# Substitutions in an antibody Fv against a bacterial immunoglobulin-like domain

The target is the bacterial spore germination immunoglobulin-like domain-containing protein from Sandaracinus amylolyticus: MRGRTLLIAITCALTAAACGTTPTEMHAEGTQRVPAAKAEIDVEMEGTHRDVDVQVSDLPEPQSLGEDFSRYGVWMIPSGGAPQFVGFLRYQSDIEYGELETRAPLDPVEIVVTAERGEIGTEPSDVVVLRRRID

The starting antibody Fv: VH: EVKLLESGPGLVAPSESLSITCTISGFSLTDHGVSWIRQPPGKGLEWLGVIWPDGDTYFNSLFKSRLSITRDNSKSQVFLEMDSLQTDDTAMYYCAKIAEGNVMDYWGQGTSVTVSS VL: EIVMTQSPKFMSTSIGDRVNITCKATQNREIRRTWYQQKPGQSPQALIFLTKHRATGVPARFTGSGSGTDFTLTINNVKSEDLADYFCLQALQRSSTFGSGTKLEIK

This is the structural model for those sequences.
């Protein structure tokens, strides 16, 4: 996988139309805070990075998880490293669905989705919706 | 009201190129992607490709060397180009608006393209 | 590349019946699974998206479900206006794949 995956990713990065591989699908379920939530994280190698498509269903309104929560933030946490904020889910309350397309480094990281208050700080909130490591 | 309308040449000779225009109203190309789909007579649907709000395009691997998708945001138009047509490229061609969850929630009426001598 | 196997290819049913149409994919894409209806002479229309949500205007007798690589459109209490072709779709950011289609006929 290591050598073959890297070679395929390099080839796809040169010409996206020439890539014959499909994205790796990963799944996560909600934490005890949001037990109904389900996530799919699609990961595709793009040479020097990975393209990541985060999809979360059955996700309640952020306000239901605590006072002043208004959005869902997405973070990437390297092994032994600091959390990196990568964006907010584009959330639709009427269908309880959120999504975000972003990039990840080739090194392993943990993807963490949290309920967040207004301004984003340097750390994710303690209200974790889901987490999934991507290797 | 969301609308999409395809306009194409109708009849194309083998080995020639196809150009179809999708004219949209009721949404912005900077907010929603547009997909292209075709349907050969009496057959199923074939996804051809997509253009996303950031301008990125992706194509069905079976057709990718022959396809190009471009747009003009100011005219609310998306263009499909297909090279080297053969008779089995005869189909109804559709454009469709993409909503959240990648659903194609509005479709054009389609334009019929026949590839024949 | 995703391969979609849709079954049945044809179904003849009676008004009031319950119909199941099934798609199987080679990869487990659990969320972005969609069903389209195409009535004779018309463009396709979305019925179900995100596996289980009805598109605007779709009657409650249409339901969607899925588990793993399998997902199903159920039509309860079939009506004459349900005569159509039905297509599943599994979506990725960079590609989408339609099932081969199911022709539903009403006896």
């Amino acid at each position: 996988m290591r050598g073959r995956t890297l070679l395929i990713a390099i080839t796809c990065a040169l010409t996206a139309a020439a890539c014959g591989t499909t994205p790796t699908e990963m799944h996560a379920e909600g934490t005890q805070r949001v037990p109904a939530a389900k996530a799919e994280i699609d990961v595709e190698m793009e040479g020097t990075h990975r393209d990541v498509d985060v999809q979360v269903s059955d996700l309640p309104e952020p306000q239901s998880l605590g006072e002043d929560f208004s959005r869902y933030g997405v973070w990437m946490i390297p092994s032994g490293g600091a959390p990196q904020f990568v964006g907010f889910l584009r959330y639709q309350s009427d269908i309880e669905y959120g999504e975000l397309e972003t990039r990840a480094p080739l090194d392993p990281v943990e993807i963490v989705v949290t309920a967040e208050r207004g301004e984003i700080g340097t750390e994710p909130s303690d209200v974790v919706v889901l987490r999934r490591r991507i290797d | 009201e969301v609308k999409l309308l395809e306009s194409g040449p109708g009849l194309v000779a083998p080995s020639e190129s196809l150009s179809i225009t999708c004219t949209i109203s009721g949404f912005s190309l900077t907010d929603h992607g547009v997909s292209w789909i075709r349907q050969p007579p009496g057959k199923g649907l074939e996804w051809l490709g997509v253009i996303w709000p950031d301008g990125d395009t992706y194509f069905n691997s079976l057709f990718k060397s022959r396809l190009s998708i471009t747009r003009d945001n100011s005219k609310s138009q998306v263009f499909l180009e297909m090279d080297s047509l053969q008779t089995d490229d005869t189909a109804m061609y559709y454009c469709a608006k993409i909503a959240e969850g990648n659903v194609m929630d509005y479709w054009g009426q389609g334009t019929s393209v026949t590839v024949s001598s | 590349e995703i391969v979609m196997t849709q079954s049945p290819k044809f179904m003849s049913t009676s008004i009031g019946d319950r119909v199941n149409i099934t798609c199987k994919a080679t990869q487990n894409r659990e969320i972005r699974r969609t069903w389209y209806q195409q009535k004779p002479g018309q463009s396709p229309q979305a019925l179900i998206f995100l596996t289980k949500h009805r598109a605007t205007g779709v009657p409650a007798r249409f339901t969607g479900s899925g588990s793993g690589t399998d997902f199903t459109l159920t039509i309860n209490n079939v009506k004459s206006e349900d005569l159509a072709d039905y297509f599943c779709l599994q979506a990725l950011q960079r590609s989408s794949t339609f099932g081969s289609g199911t022709k539903l006929e009403i006896k």

The site lies mostly on strands rich in acidic side chains, including target E25, E40, D42, E44, E46, D51, D53, E99 and E101. Target Q55, Q92, I95 and Y97 offer uncharged surface. Antibody residues are marked heavy or light and numbered sequentially along each chain. All structures and effects here come from a structural model, so they are plausible predictions that have not been checked by experiment.

Each variant is made from the template, the best design so far, and compared with it.

## Light R32K

Light R32, in CDR-L1, forms salt bridges with target D53, E99 and E101, rests against Q55 and hydrogen-bonds to Y97. Can lysine do the same job?

Computed binding drops sharply, and the model finds no reliable placement for the antibody. Since the charge is preserved, arginine's broad guanidinium group probably matters for reaching several partners at once.

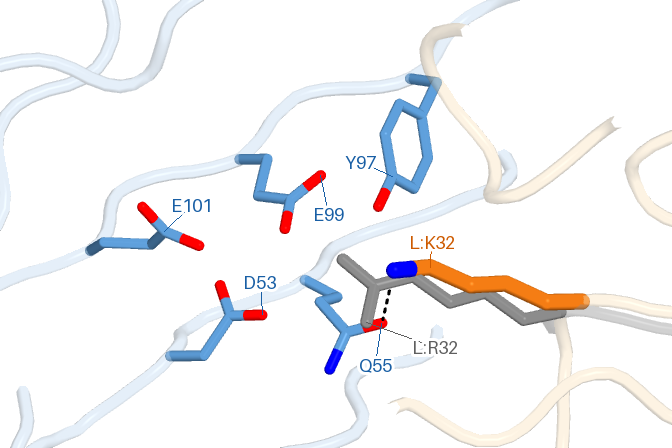
Light R32K, with the old side chain gray, the new one orange, and target D53, Q55, Y97, E99 and E101 blue. Dashes in these pictures mark polar contacts in a single prediction; the text goes by what most predictions agree on, which may be fewer bonds.

## Light I31Q

Next door, light I31 nestles against target A39, Q55 and Y97. What happens with a polar glutamine?

The modelled interaction gets much weaker. Glutamine hydrogen-bonds to target S57 and the K38 backbone, but the A39 and Y97 contacts disappear. The new bonds apparently cannot repay the lost nonpolar packing.

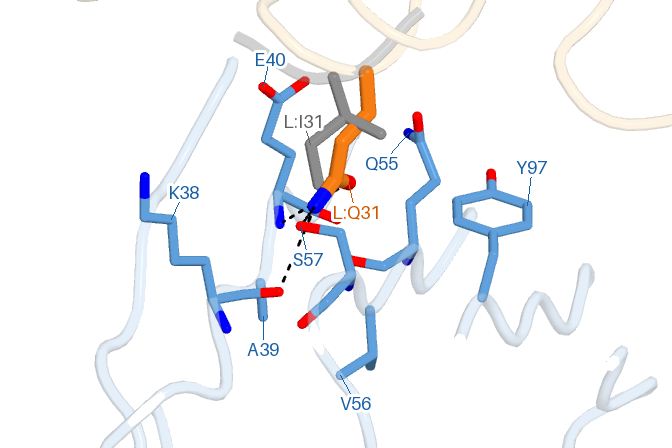
Light I31Q among target K38, A39, E40, Q55, S57 and Y97.

## Light R29A, E30T and H53D

In CDR-L1, light R29 pairs with target E25, E40 and D42, while light E30 touches target H27 and makes a backbone hydrogen bond to E40. Light H53, in CDR-L2, lies against target I95. How do alanine, threonine and aspartate fare in their places?

This variant is expected to be a far weaker binder, and its pose is uncertain. Removing an arginine from an acidic patch is a plausible cause, but the three effects cannot be separated here.

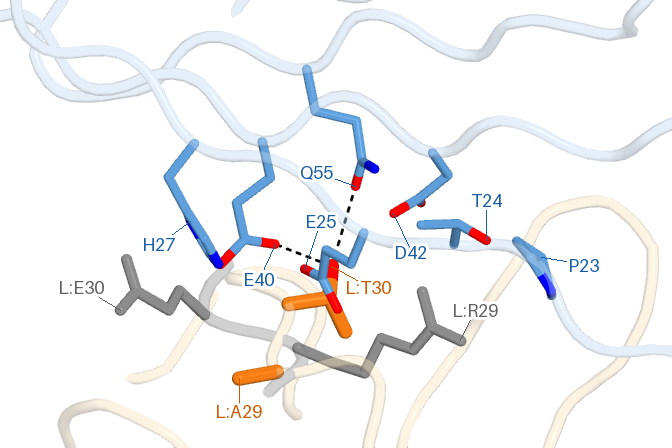
Light R29A and E30T near target E25, H27, E40 and D42.

## Light R29G

Besides its salt bridges, light R29 hydrogen-bonds to the backbone of target P23. What if it alone changes, to glycine?

Computed binding goes down steeply. Glycine only grazes target E25 and E40. The missing charge pairs probably explain this, though a more flexible loop could contribute.

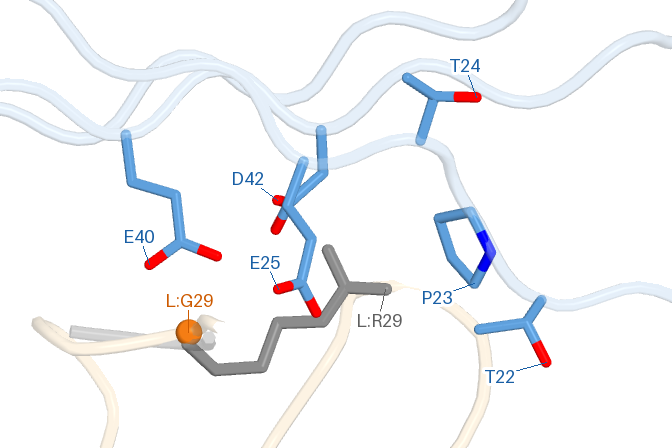
Light R29G beside target P23, E25, E40 and D42.

## Light F49S

Light F49 is a framework residue that leans on target I95. Does a small, polar serine suit this spot?

The modelled interaction gets weaker. Serine makes no lasting contact, and although light L50 now touches target I95, light R32 loses its hydrogen bond to target Y97. The ring may both cover I95 and help seat the neighbouring loops.

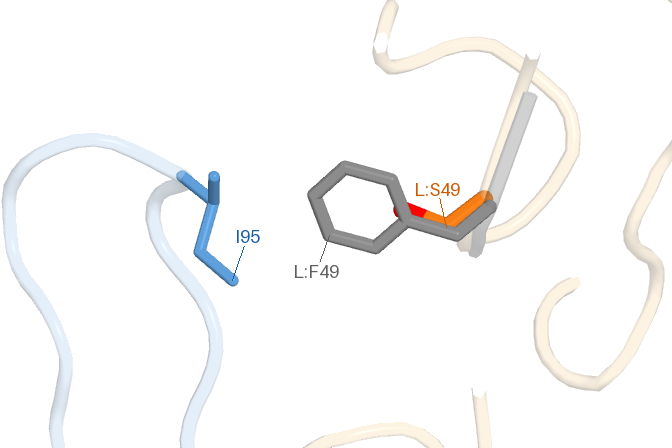
Light F49S next to target I95.

## Light I31L, K52F and L92I

Light I31 contacts target A39, Q55 and Y97, light K52 in CDR-L2 pairs with target D58, and light L92 in CDR-L3 touches target P23. What follows from leucine, phenylalanine and isoleucine, respectively?

A much weaker binder is expected, with no dependable pose. Phenylalanine cannot keep the salt bridge, and the other substitutions move a side-chain branch. Any of these could be responsible.

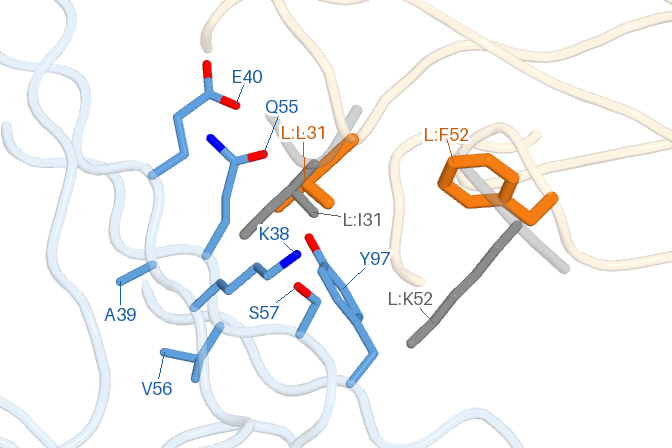
Light I31L and K52F, with target A39, E40, Q55, S57 and Y97.

## Light E30D

Light E30 lies against target H27, with a backbone hydrogen bond to target E40. Does it matter if aspartate shortens it by one carbon?

It does: computed binding falls a long way, and the model cannot settle on a complex. With charge unchanged, the cause may be shorter reach or aspartate's different backbone preferences.

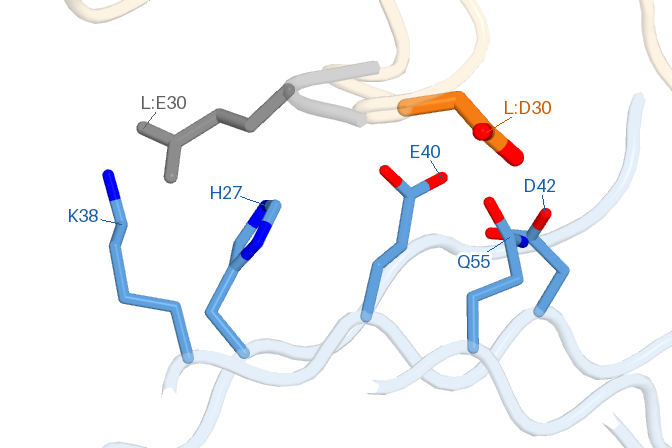
Light E30D laid onto the template's pose, near target H27, K38 and E40.

## Light R94K

Light R94, in CDR-L3, lies along target E44 and E46 and forms salt bridges with both and with D51. How does lysine compare?

The modelled interaction gets stronger, and this variant becomes the template. Lysine keeps the same salt bridges with less packing. A compact positive group seems sufficient for this acidic cluster, but the contacts do not explain the gain.

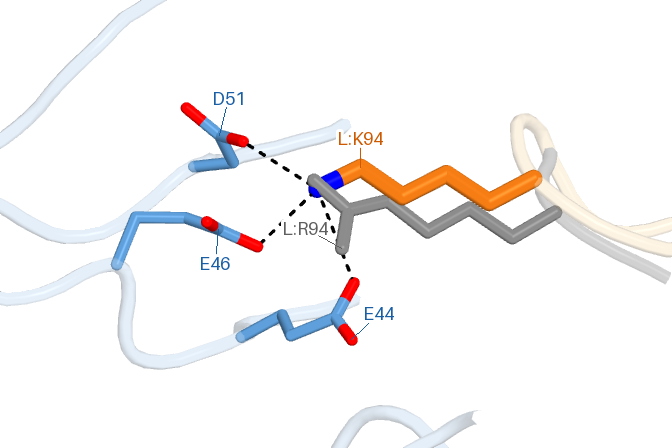
Light R94K facing target E44, E46 and D51.

## Light I31V

In this template, light I31 fits against target A39, E40, Q55 and Y97. Will valine, similarly branched but one carbon smaller, serve?

Computed binding goes far down, leaving no trustworthy pose. Together with the glutamine result, this suggests that the spot needs both isoleucine's bulk and its nonpolar character.

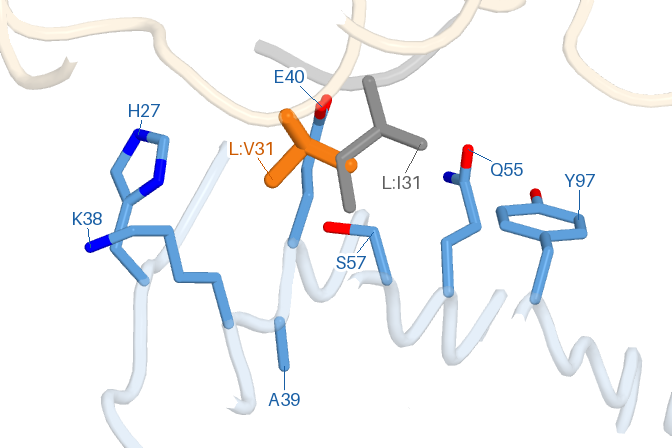
Light I31V among target A39, E40, Q55 and Y97.

## Heavy E100V

Heavy E100, in CDR-H3, touches target Q92 and sits close to target E99. What does valine do here?

It yields what is expected to be a stronger binder, and it is carried forward. Valine keeps the Q92 contact and adds target Y97. The gain probably combines relief of repulsion between two acids with new packing against an aromatic ring.

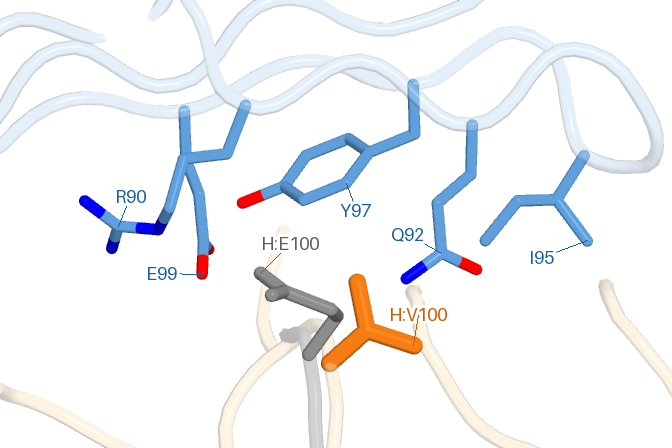
Heavy E100V near target Q92, Y97 and E99.

## Light K94R

Light K94 touches target E44 and pairs with E44, E46 and D51. With heavy V100 in place, what does a return to arginine bring?

Computed binding stays about level, so the template keeps lysine. Arginine pairs with target E46 and D51 and only rests against E44, while light R29 and L92 lose contact with target P23. Either positive residue appears workable, and lysine's earlier advantage may depend on context.

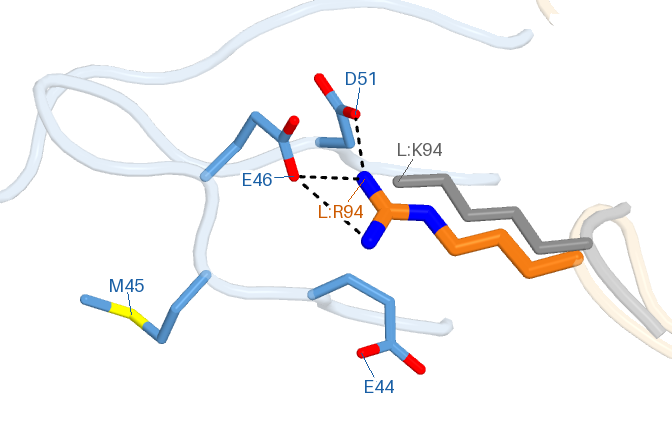
Light K94R beside target E44, E46 and D51.

## Light R29E

Light R29 still engages target E25, E40, D42 and the P23 backbone. What is the effect of reversing its charge?

The modelled interaction becomes far weaker, and the antibody's position is uncertain. Glutamate would put an acid among acids, probably adding repulsion to the loss of salt bridges seen with glycine.

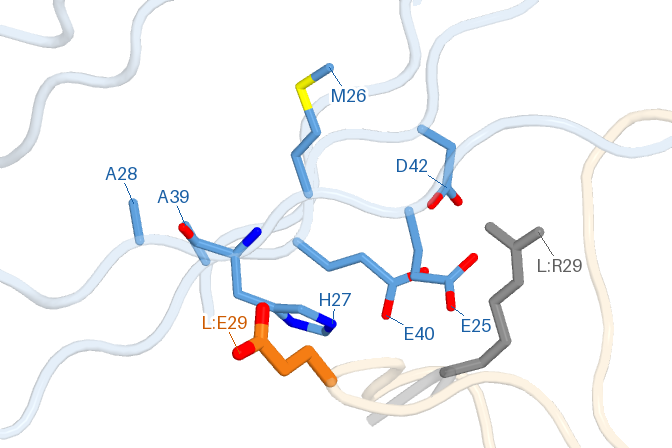
Light R29E laid onto the template's pose, with target E25, E40 and D42.

## Heavy A99G with light R29V and R32H

Heavy A99, in CDR-H3, has no consistent target contact. Light R29 pairs with the acids around target E40, and light R32 with target D53, E99 and E101. What if they become glycine, valine and histidine?

Computed binding plunges, and no credible complex emerges. Valine is neutral and histidine mostly so, which makes lost charge pairing a likely cause, although no single substitution can be assigned the blame.

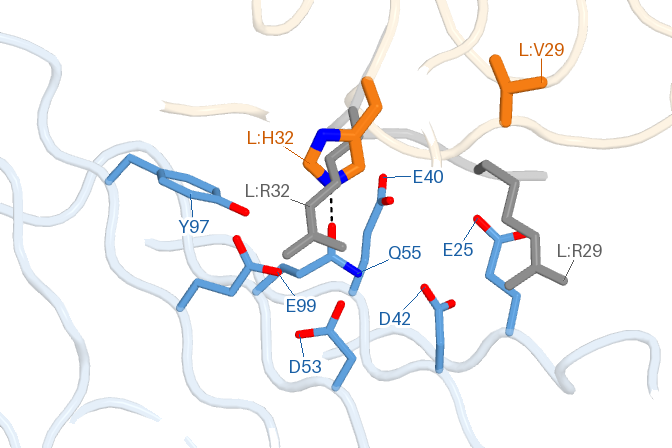
Light R32H and R29V, with target E25, E40, D42, D53 and E99.

## Light L50F

Light L50, in CDR-L2, sits against target Y97. How does phenylalanine do beside that tyrosine?

The variant is expected to be a much weaker binder, and the model cannot place it reliably. Aromatic rings can stack, but light I31 and heavy V100 also contact Y97, so there may be no room for a larger, rigid group.

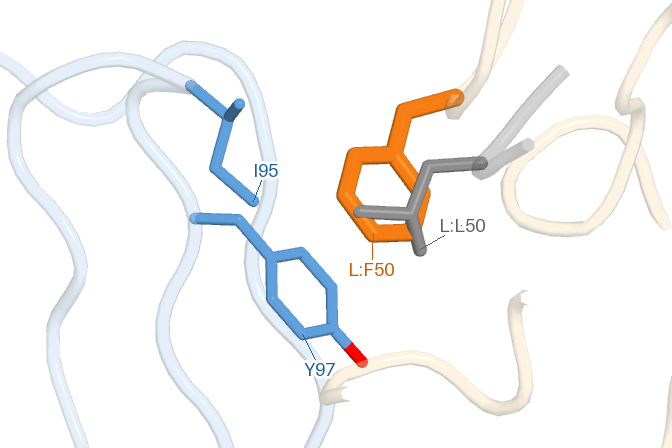
Light L50F next to target I95 and Y97.

## Heavy V100I with light L92S and Q93K

Heavy V100 contacts target Q92 and Y97. In CDR-L3, light L92 touches target P23 and light Q93 touches target E101. What comes of isoleucine, serine and lysine together?

Computed binding goes up, and all three enter the template. Heavy I100 extends its packing to target R90 and E99. Light S92 makes no stable contact, and light R29 loses its hydrogen bond to target P23 and its packing against E40. Light K93 lies against target E101, where its charge may help even without a salt bridge. The broader packing could also explain the gain, but none of these substitutions is tested alone.

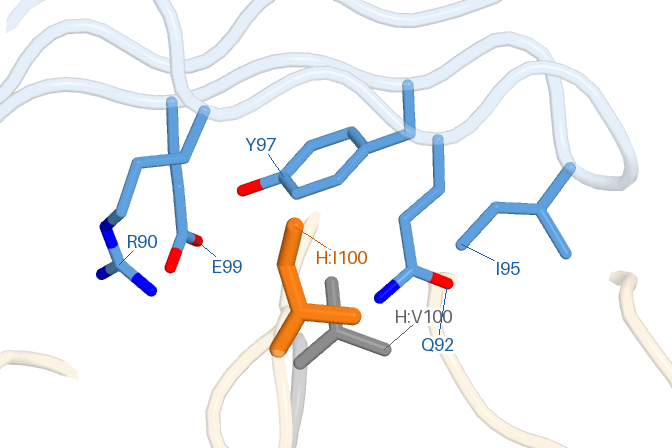
Heavy V100I among target R90, Q92, Y97 and E99.

## Heavy G101F

Heavy G101, in CDR-H3, makes a backbone hydrogen bond to target E99. What happens when it gains a phenylalanine side chain?

The modelled interaction weakens greatly, with no clear pose. Glycine probably permits a close approach or a backbone shape that a bulky residue cannot match.

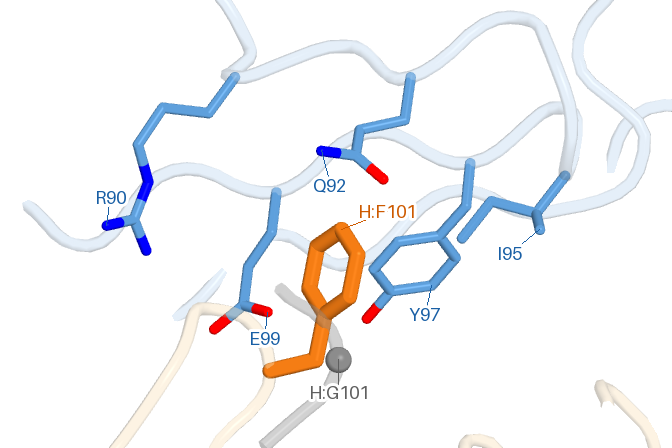
Heavy G101F near target R90, Q92, Y97 and E99.

## The resulting design

The best design carries heavy E100I and light L92S, Q93K and R94K, and is expected to be a far stronger binder than the start. Its interface is modelled with confidence.

Its sequence: VH: EVKLLESGPGLVAPSESLSITCTISGFSLTDHGVSWIRQPPGKGLEWLGVIWPDGDTYFNSLFKSRLSITRDNSKSQVFLEMDSLQTDDTAMYYCAKIAIGNVMDYWGQGTSVTVSS VL: EIVMTQSPKFMSTSIGDRVNITCKATQNREIRRTWYQQKPGQSPQALIFLTKHRATGVPARFTGSGSGTDFTLTINNVKSEDLADYFCLQASKKSSTFGSGTKLEIK

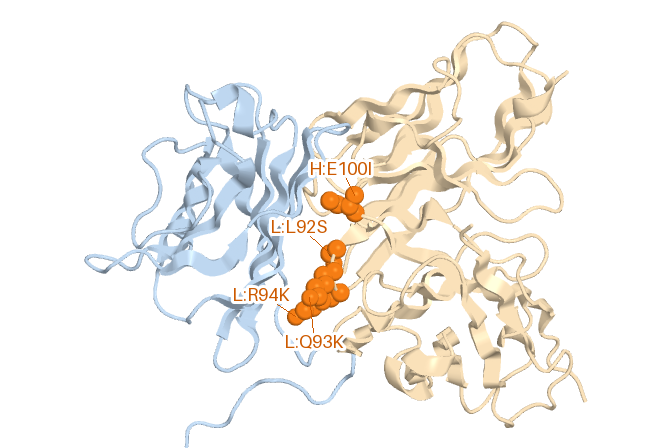
The whole final complex, with the target pale blue, the antibody pale orange and side chains that differ from the start as orange spheres.

## What this target wants from a binder

The predictions favor positive side chains facing the acidic strands: arginine at light 29 near target E25, arginine specifically at light 32 against target D53 and E99, and lysine at light 94 against target E44, E46 and D51, where arginine can also serve.

Around target Y97 and I95, they favor closely fitted nonpolar residues: isoleucine at light 31, phenylalanine at light 49, leucine at light 50, and valine or isoleucine in place of an acid at heavy 100. They also favor keeping glutamate at light 30 and glycine at heavy 101.

They disfavor removing or reversing the positive charges of CDR-L1, making light 31 or 49 polar, and putting phenylalanine at light 50 or heavy 101. Across light 30 to 32, even conservative substitutions sharply lower computed binding, while the predicted gains come from CDR-H3 and CDR-L3.